# Antibody mutations against a bacterial nucleotidyltransferase domain protein

The starting design was an antibody Fv, a pair of heavy-chain and light-chain variable domains, and it had no reliably defined position on its target. That target was a bacterial polymerase beta nucleotidyltransferase domain-containing protein. All structures and binding effects described here were predicted by computation, and none was measured.

Target sequence: MRIMSQDIRAYLSESMQSDLNKVLSVLEKYDAEKVIVYGSVARGDYKDESDLDICVEGLDNEYFFMALAECMMASEHSVSMTDMSNASGYFRERILRKGKTVYERNRFEKRSGIRAGESEQSV

Starting design: VH: QVQLVQSGAEVKKPGSSVKVSCKASGYTSTNYLMNWVRQAPGQGLEYLGIIIAKYGKANYNEKFKGRVTITADKSTSTAYMELSSLRSEDTAVYYCARDIIGRDRPGPGLDVWGQGTMVTVSS VL: DVVMTQSPLSLPVTLGQPASISCRSSQSLVHSYGKTYLYWFQQRPGQSPRRLIYQVSNRASGVPDRFSGSGSGTDFTLKISRVEAEDVGVYYCMQSKKLPLTFGQGTKLEIK

Backbone model:
Amino acid sequence: MRIMSQDIRAYLSESMQSDLNKVLSVLEKYDAEKVIVYGSVARGDYKDESDLDICVEGLDNEYFFMALAECMMASEHSVSMTDMSNASGYFRERILRKGKTVYERNRFEKRSGIRAGESEQSV
Amino acid sequence: QVQLVQSGAEVKKPGSSVKVSCKASGYTSTNYLMNWVRQAPGQGLEYLGIIIAKYGKANYNEKFKGRVTITADKSTSTAYMELSSLRSEDTAVYYCARDIIGRDRPGPGLDVWGQGTMVTVSS
Amino acid sequence: DVVMTQSPLSLPVTLGQPASISCRSSQSLVHSYGKTYLYWFQQRPGQSPRRLIYQVSNRASGVPDRFSGSGSGTDFTLKISRVEAEDVGVYYCMQSKKLPLTFGQGTKLEIK
Repeated sequence: MRIMSQDIRAYLSESMQSDLNKVLSVLEKYDAEKVIVYGSVARGDYKDESDLDICVEGLDNEYFFMALAECMMASEHSVSMTDMSNASGYFRERILRKGKTVYERNRFEKRSGIRAGESEQSV
Repeated sequence: QVQLVQSGAEVKKPGSSVKVSCKASGYTSTNYLMNWVRQAPGQGLEYLGIIIAKYGKANYNEKFKGRVTITADKSTSTAYMELSSLRSEDTAVYYCARDIIGRDRPGPGLDVWGQGTMVTVSS
Repeated sequence: DVVMTQSPLSLPVTLGQPASISCRSSQSLVHSYGKTYLYWFQQRPGQSPRRLIYQVSNRASGVPDRFSGSGSGTDFTLKISRVEAEDVGVYYCMQSKKLPLTFGQGTKLEIK
């Protein structure tokens, strides 16, 4: 499992942490660069029925629908996913200010465990 | 055990619309991906789009975007594909095909197919 | 769109002899986590397509072991070790790495 912010661990329920871990596993498979949780889960005031609101960076647009589909199917909580490139104005600023980064690849290493050269052609 | 039963054949005039249904029976879940594929007489297979049944979120082949609408009714385990502004070249057998979570990862594997629905567009 | 190209498009085969169908994709079907999104389908006359092979080489449930798949990257092969009368039909490769899903043109297998 990818490194998760310790701030997030301090207040996630077992069920929400399980779902977040499943979502991160999917997004890592789709080679996302960065994943940010926002909304009530990021604030820590969520309820059992609350959505898991995520924003993703570096996800190839051609994969977005399938990545979202797998996240939604893996999680018991409802998942809302937005690409940071589609976020603007006050919404974008709230994500950047109030969101919690829960996954990030090292940009200068160009993803640990370098993908096969063929997958670079697909990204 | 999952079986997909599609609605019956249709004869349509150019410019009209058709809506094909695809009902699942046997062990069913609201958590599946439903795909739509067509085959013109004597021709190969052509992809129309996909829906995440649980959330009603769809993705369309851009060739058909604006003319195709894919929906799902969770309470009846039925998916629908509607094609508008019909032309003679839309004459084809229309198939639904689906995946169940955890069987054919990654991506859609189209493991269960409906029997097909013939749509004939003639003046 | 990922283009899938099959050869041959027509494949007459003598009963009991092997058959081989080639499929080539316009780009790699390998995903970053190493899985390859290549599938084979069989469509018998008058029937819906049936999945034969998933992820290059895995036979779907109920598919006889005379069918096998192989390949990597952009080049894939479906083989039938000994063709039987029931194998008549059209065979399609498909990629599911990217939407829209795309199919090869089909290979019509006939007994000569």

Residues are numbered sequentially along each chain, without an antibody numbering scheme. Each mutant was made from the best design so far and compared with it.

## Heavy-chain R105K

Heavy-chain R105K, in CDR-H3, left predicted affinity about the same and was not kept. Lysine preserved the positive charge while replacing arginine's broad guanidinium group with a compact amine. Neither design could be placed reliably on the target, so no contacts explained the result.

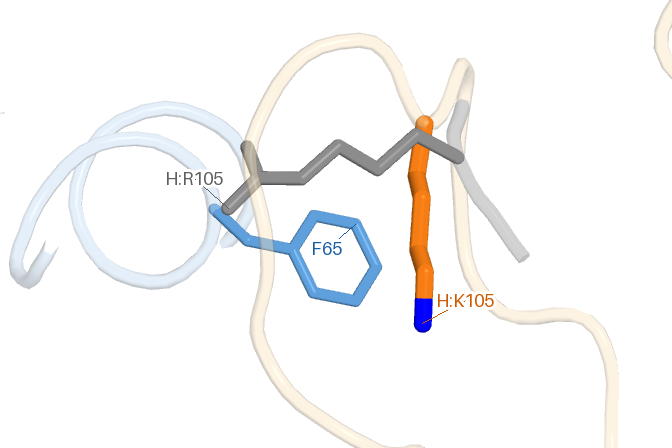
Heavy-chain R105K with target F65, the old binder overlaid on the new pose; close-ups show old side chains in gray, new ones in orange and target residues in blue. The close-ups each come from a single predicted structure, whose polar contacts are dashed; the text goes by what most predictions agree on, which may be fewer bonds.

## Heavy-chain N31D

The CDR-H1 mutation heavy-chain N31D was predicted to be harmless, but brought no gain. Aspartate added a negative charge with little change in shape. The binding position stayed uncertain, and the starting design was retained.

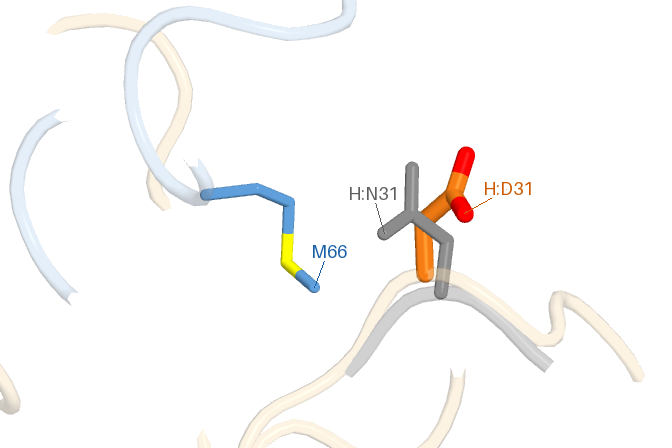
Heavy-chain N31D with target M66, the old binder overlaid on the new pose.

## Heavy-chain I101L and light-chain L99G

Combining heavy-chain I101L with light-chain L99G gave a poorer predicted binder, which was set aside. The first mutation moved a side-chain branch in CDR-H3, and the second replaced a hydrophobic CDR-L3 residue with flexible glycine. Neither design had dependable contacts, and the loss could not be assigned to either mutation.

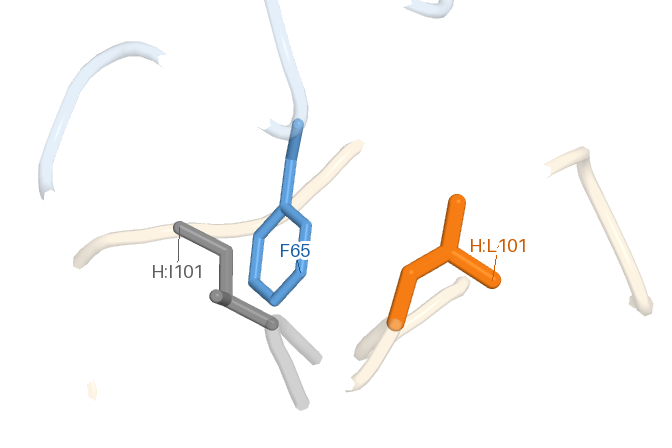
Heavy-chain I101L with target F65, the old binder overlaid on the new pose.

## Light-chain Y33D

Predicted affinity was higher with light-chain Y33D, in CDR-L1. Whereas the tyrosine version had no settled position, this mutant did, with its aspartate lying against target K29 and forming a salt bridge to it. A short acidic side chain complements lysine's positive charge, and this pairing plausibly helped locate the antibody. The mutant became the best design so far.

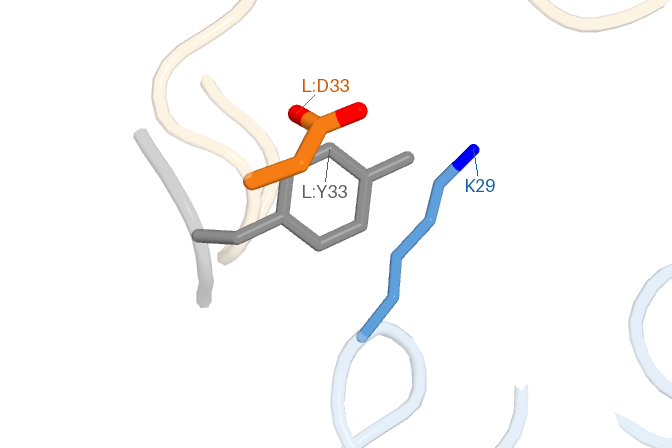
Light-chain Y33D with target K29.

## Heavy-chain L33F

The calculation disfavored heavy-chain L33F, in CDR-H1. Leucine had rested against target M73, while phenylalanine reached target M66 and A69 as well. Light-chain S32 also gained contact with target K29. These added contacts did not explain the loss, although the rigid ring may have fitted the helical surface less comfortably. Leucine was retained.

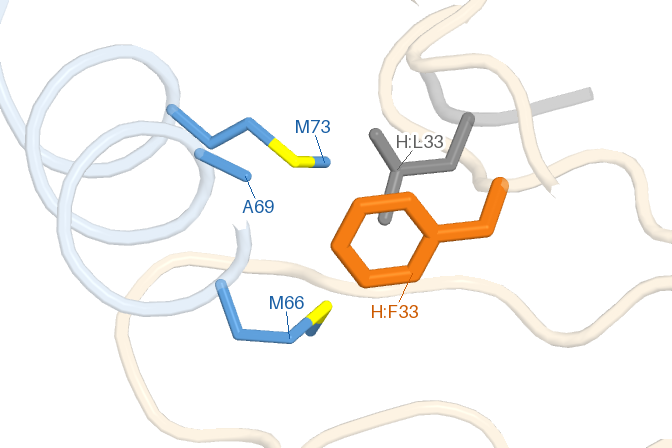
Heavy-chain L33F with target M66, A69 and M73.

## Light-chain H31Q and D33H

Predicted binding was much weaker with light-chain H31Q and D33H together. Light-chain H31 had touched target K29 and Y30 and hydrogen-bonded to the K29 backbone, while light-chain D33 had supplied the salt bridge. The mutant lacked a dependable pose and was dropped. Removing both the ring at one position and the negative charge at the other probably loosened the hold of CDR-L1.

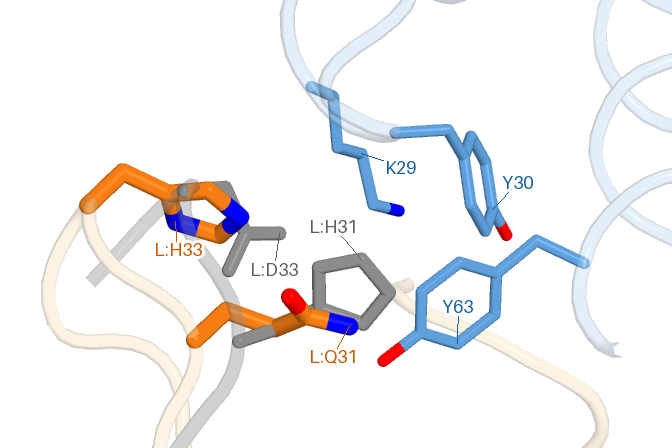
Light-chain H31Q and D33H, overlaid on the earlier pose, with target K29, Y30 and Y63.

## Heavy-chain K57I and N59W

The CDR-H2 pair heavy-chain K57I and N59W was predicted to be helpful. The lysine had contacted target L68, whereas isoleucine met target M72. Tryptophan took over asparagine's contact with target F65, offering it a broad aromatic face. The antibody shifted, bringing heavy-chain I52 against target M72 and costing light-chain H31 and S32 their hydrogen bonds to the target K29 backbone.

Better matching of nonpolar surfaces may have outweighed those lost bonds, though neither mutation could be credited alone. Both were carried forward with light-chain Y33D in the best design so far.

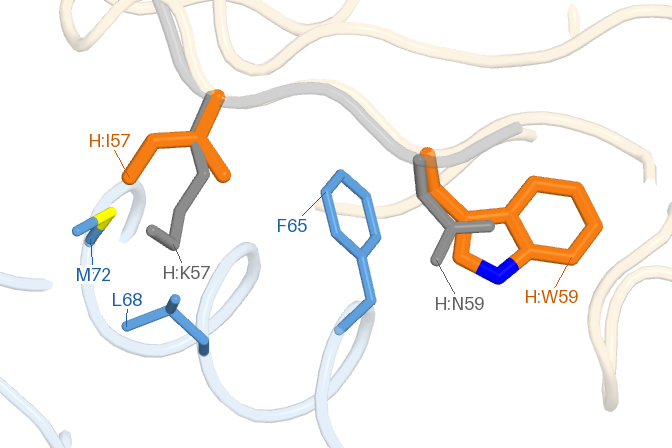
Heavy-chain K57I and N59W with target F65, L68 and M72.

## Light-chain L99W

Light-chain L99W produced a far poorer predicted binder and was not kept. This CDR-L3 leucine had nestled against target F65 and M66, and with tryptophan the antibody could no longer be placed reliably. Both side chains are hydrophobic, so size and shape probably mattered here as well.

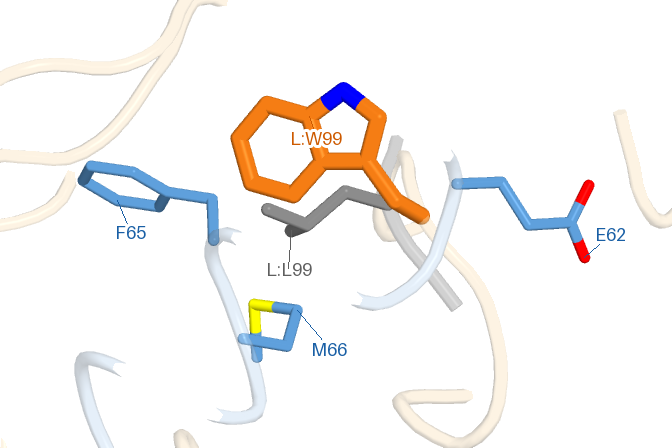
Light-chain L99W with target E62, F65 and M66.

## Heavy-chain L33H and light-chain K98P

Together, heavy-chain L33H and light-chain K98P were strongly disfavored by the calculation. The leucine had contacted target M73, and the lysine had lain along target E62 and Y63, forming a salt bridge with E62. Histidine made a nonpolar position polar, while proline removed a charge and constrained the CDR-L3 backbone. Either could have contributed to the loss of a defined pose, and neither was kept.

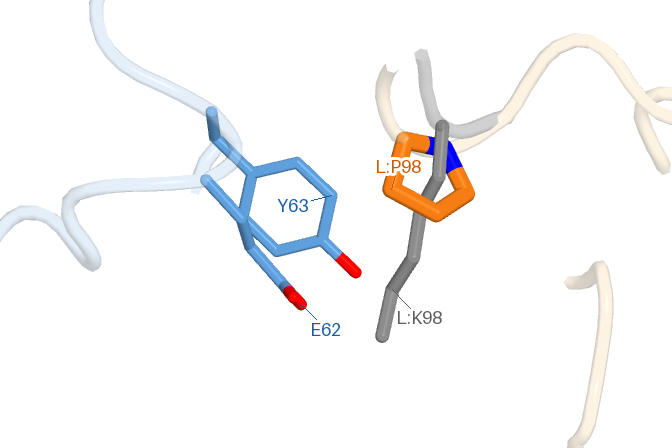
Light-chain K98P with target E62 and Y63.

## Heavy-chain I50F and I52M

Predicted affinity was much lower after heavy-chain I50F and I52M. Both CDR-H2 isoleucines had touched target F65, with heavy-chain I52 also reaching target A69 and M72. The mutant had no trustworthy placement and was discarded. A bulky ring and a flexible methionine preserved hydrophobicity, but as a pair they apparently could not reproduce the fit of the branched side chains.

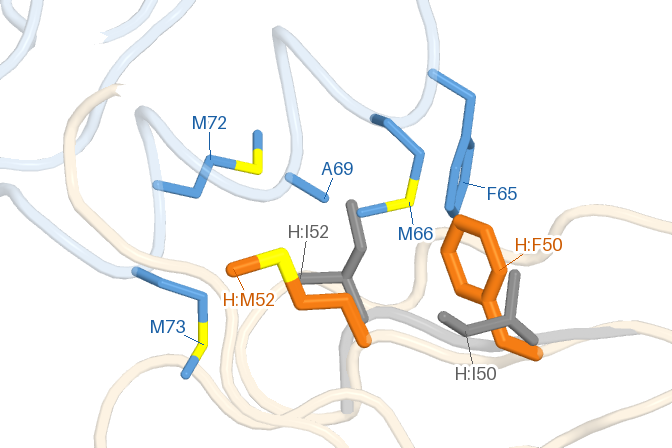
Heavy-chain I50F and I52M, overlaid on the earlier pose, with target F65, M66, A69, M72 and M73.

## Heavy-chain N31D in a different background

On the best design so far, heavy-chain N31D was predicted to be harmful. Asparagine had packed against target M73, which aspartate only grazed, although light-chain S32 gained hydrogen bonds to the backbone of target E28 and K29. A charge beside methionine may have been costly, and asparagine was retained. The same mutation had been neutral in the starting design, perhaps because there was no settled contact to disturb.

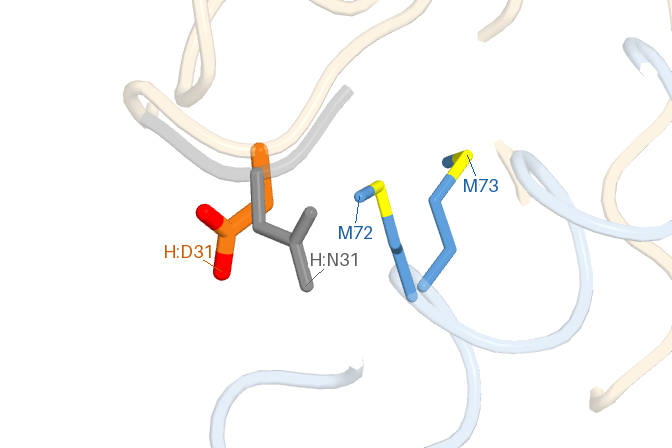
Heavy-chain N31D with target M72 and M73.

## Heavy-chain L33I

Heavy-chain L33I made predicted binding much weaker and was rejected. Leucine's contact with target M73 nearly disappeared with isoleucine, and the antibody shifted. The two residues are isomers, but isoleucine branches closer to the backbone, which suggested that this position was sensitive to shape even at constant size.

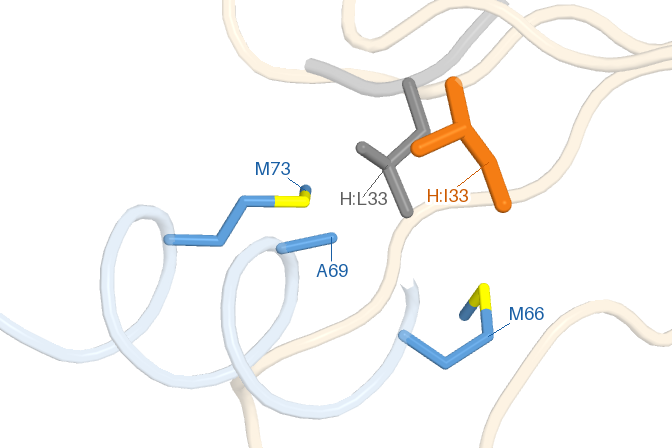
Heavy-chain L33I with target M66, A69 and M73.

## Heavy-chain W59L and P106Y

The mutant carrying heavy-chain W59L and P106Y was a much poorer predicted binder. Leucine kept tryptophan's contact with target F65. In CDR-H3, proline had only brushed target E70, whereas tyrosine lay against both E70 and target K29. The pose moved, and light-chain S32 gained a hydrogen bond to the target K29 backbone.

The contacts alone did not account for the loss. Less coverage of target F65 or a less rigid CDR-H3 might have contributed, and neither mutation was carried forward.

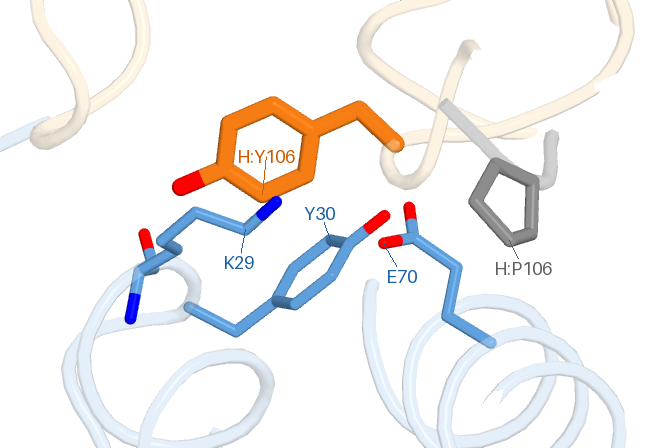
Heavy-chain P106Y with target K29, Y30 and E70, the old binder overlaid on the new pose.

## Light-chain L99P

Light-chain L99P was predicted to be very harmful. Leucine's packing against target F65 and M66 gave way to an uncertain pose. Proline has a shorter reach and restricts the backbone, either of which could have spoiled the fit. Taken with the tryptophan result, this suggested a preference for a medium-sized aliphatic side chain, and leucine stayed.

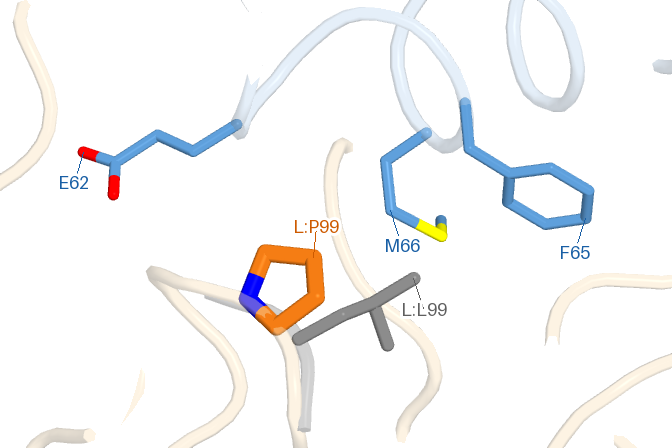
Light-chain L99P, overlaid on the earlier pose, with target E62, F65 and M66.

## Heavy-chain L33H

With heavy-chain L33H alone, predicted affinity was far lower. Leucine had contacted target M73, but the histidine mutant had no well-defined position and was dropped. Its flat, polar ring probably suited this surface in neither shape nor chemistry. This mutation could therefore have accounted for the earlier loss with light-chain K98P, leaving that proline's own effect unknown.

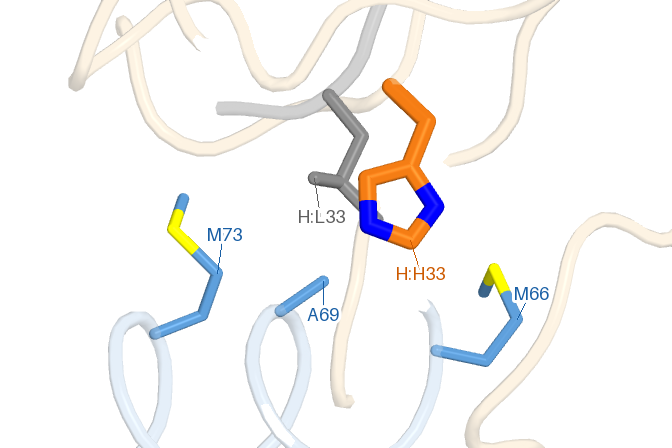
Heavy-chain L33H with target M66, A69 and M73.

## Heavy-chain I57K and light-chain D33N

The calculation strongly disfavored heavy-chain I57K combined with light-chain D33N. The isoleucine had rested on target M72 and the aspartate against target K29, but the mutant could not be positioned with confidence. It returned a charge to a hydrophobic patch and removed the negative charge beside a target lysine. Both were plausible costs that this mutant could not separate, and the best design so far stood.

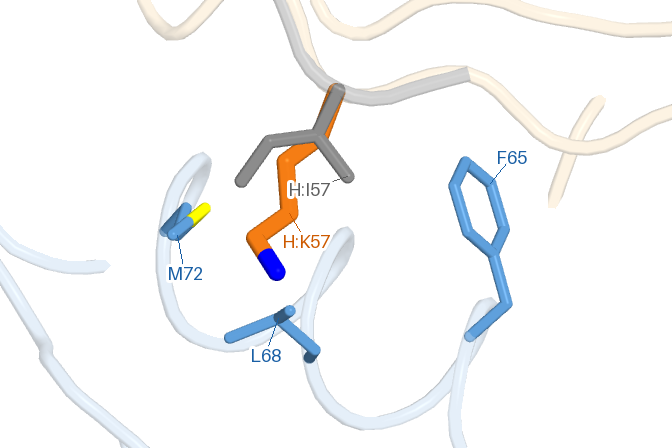
Heavy-chain I57K, overlaid on the earlier pose, with target F65, L68 and M72.

## Heavy-chain Y55K and R105D

Predicted binding was much stronger with heavy-chain Y55K and R105D, and both were kept. In CDR-H2, the tyrosine had contacted target M72 and hydrogen-bonded to target S78. Lysine preserved the M72 contact, formed a salt bridge with target D51, and hydrogen-bonded to target S80 and the backbone of target V79. Its hydrocarbon stem and charged tip seemed well suited to this border between nonpolar and polar surfaces.

As the antibody shifted, heavy-chain L33, I52 and K54 gained contacts with target A69, L68 and M72, respectively, while heavy-chain I57 left M72. Heavy-chain position 105 made no persistent target contact as either arginine or aspartate. The contacts thus pointed toward the new lysine, but an indirect effect of the charge reversal could not be excluded.

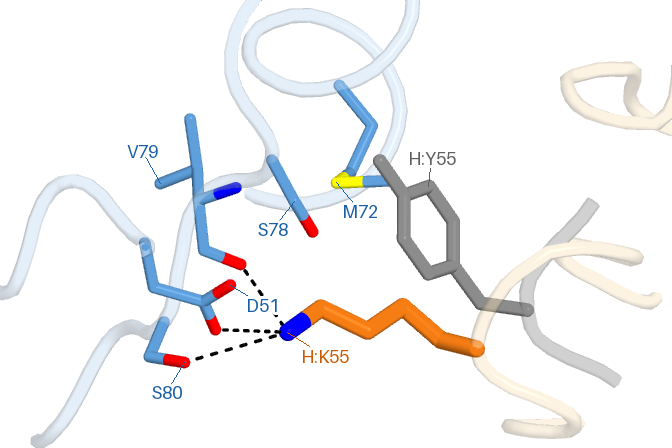
Heavy-chain Y55K with target D51, M72, S78, V79 and S80.

## The final design

The best design overall carried heavy-chain Y55K, K57I, N59W and R105D together with light-chain Y33D. It was a far better predicted binder than the start, and its interface was modelled with confidence.

Final design: VH: QVQLVQSGAEVKKPGSSVKVSCKASGYTSTNYLMNWVRQAPGQGLEYLGIIIAKKGIAWYNEKFKGRVTITADKSTSTAYMELSSLRSEDTAVYYCARDIIGRDDPGPGLDVWGQGTMVTVSS VL: DVVMTQSPLSLPVTLGQPASISCRSSQSLVHSDGKTYLYWFQQRPGQSPRRLIYQVSNRASGVPDRFSGSGSGTDFTLKISRVEAEDVGVYYCMQSKKLPLTFGQGTKLEIK

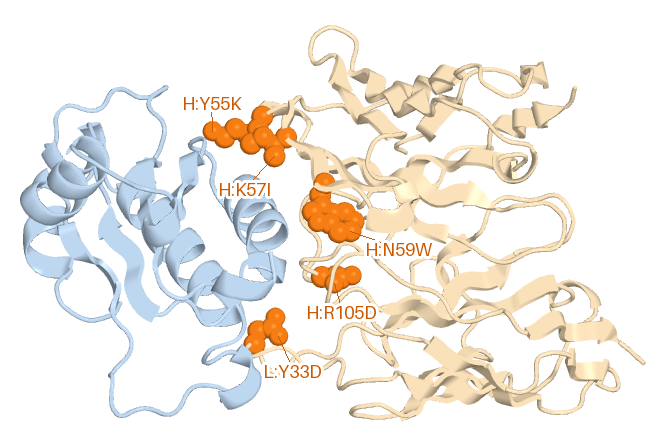
The whole final complex, with the target in pale blue, the binder in pale orange and side chains that differ from the start as orange spheres.

## What this target wants from a binder

The predictions favored closely fitted hydrophobic side chains over the helical patch formed by target F65, M66, L68, A69, M72 and M73. Heavy-chain I50, I52, I57 and W59 gathered around target F65, and light-chain L99 spanned target F65 and M66. Heavy-chain L33 covered target A69 and M73, with neutral heavy-chain N31 beside it, hydrogen-bonded to the target M72 backbone.

Around that patch, the favored designs carried complementary charges: acidic light-chain D33 for target K29, basic light-chain K98 for target E62, and long, basic heavy-chain K55 for target D51. Light-chain H31, S32 and Y37 added packing or hydrogen bonds around target K29.

The calculation disfavored rings or a shifted branch at heavy-chain 33, tryptophan or proline at light-chain 99, and aspartate at heavy-chain 31 once the pose was defined. Paired mutations that reshaped heavy-chain 50 and 52 or removed the light-chain 33 charge were also disfavored. Extra bulk and extra contacts were not enough: the predictions favored matching shape at the hydrophobic center and matching charge at its edges.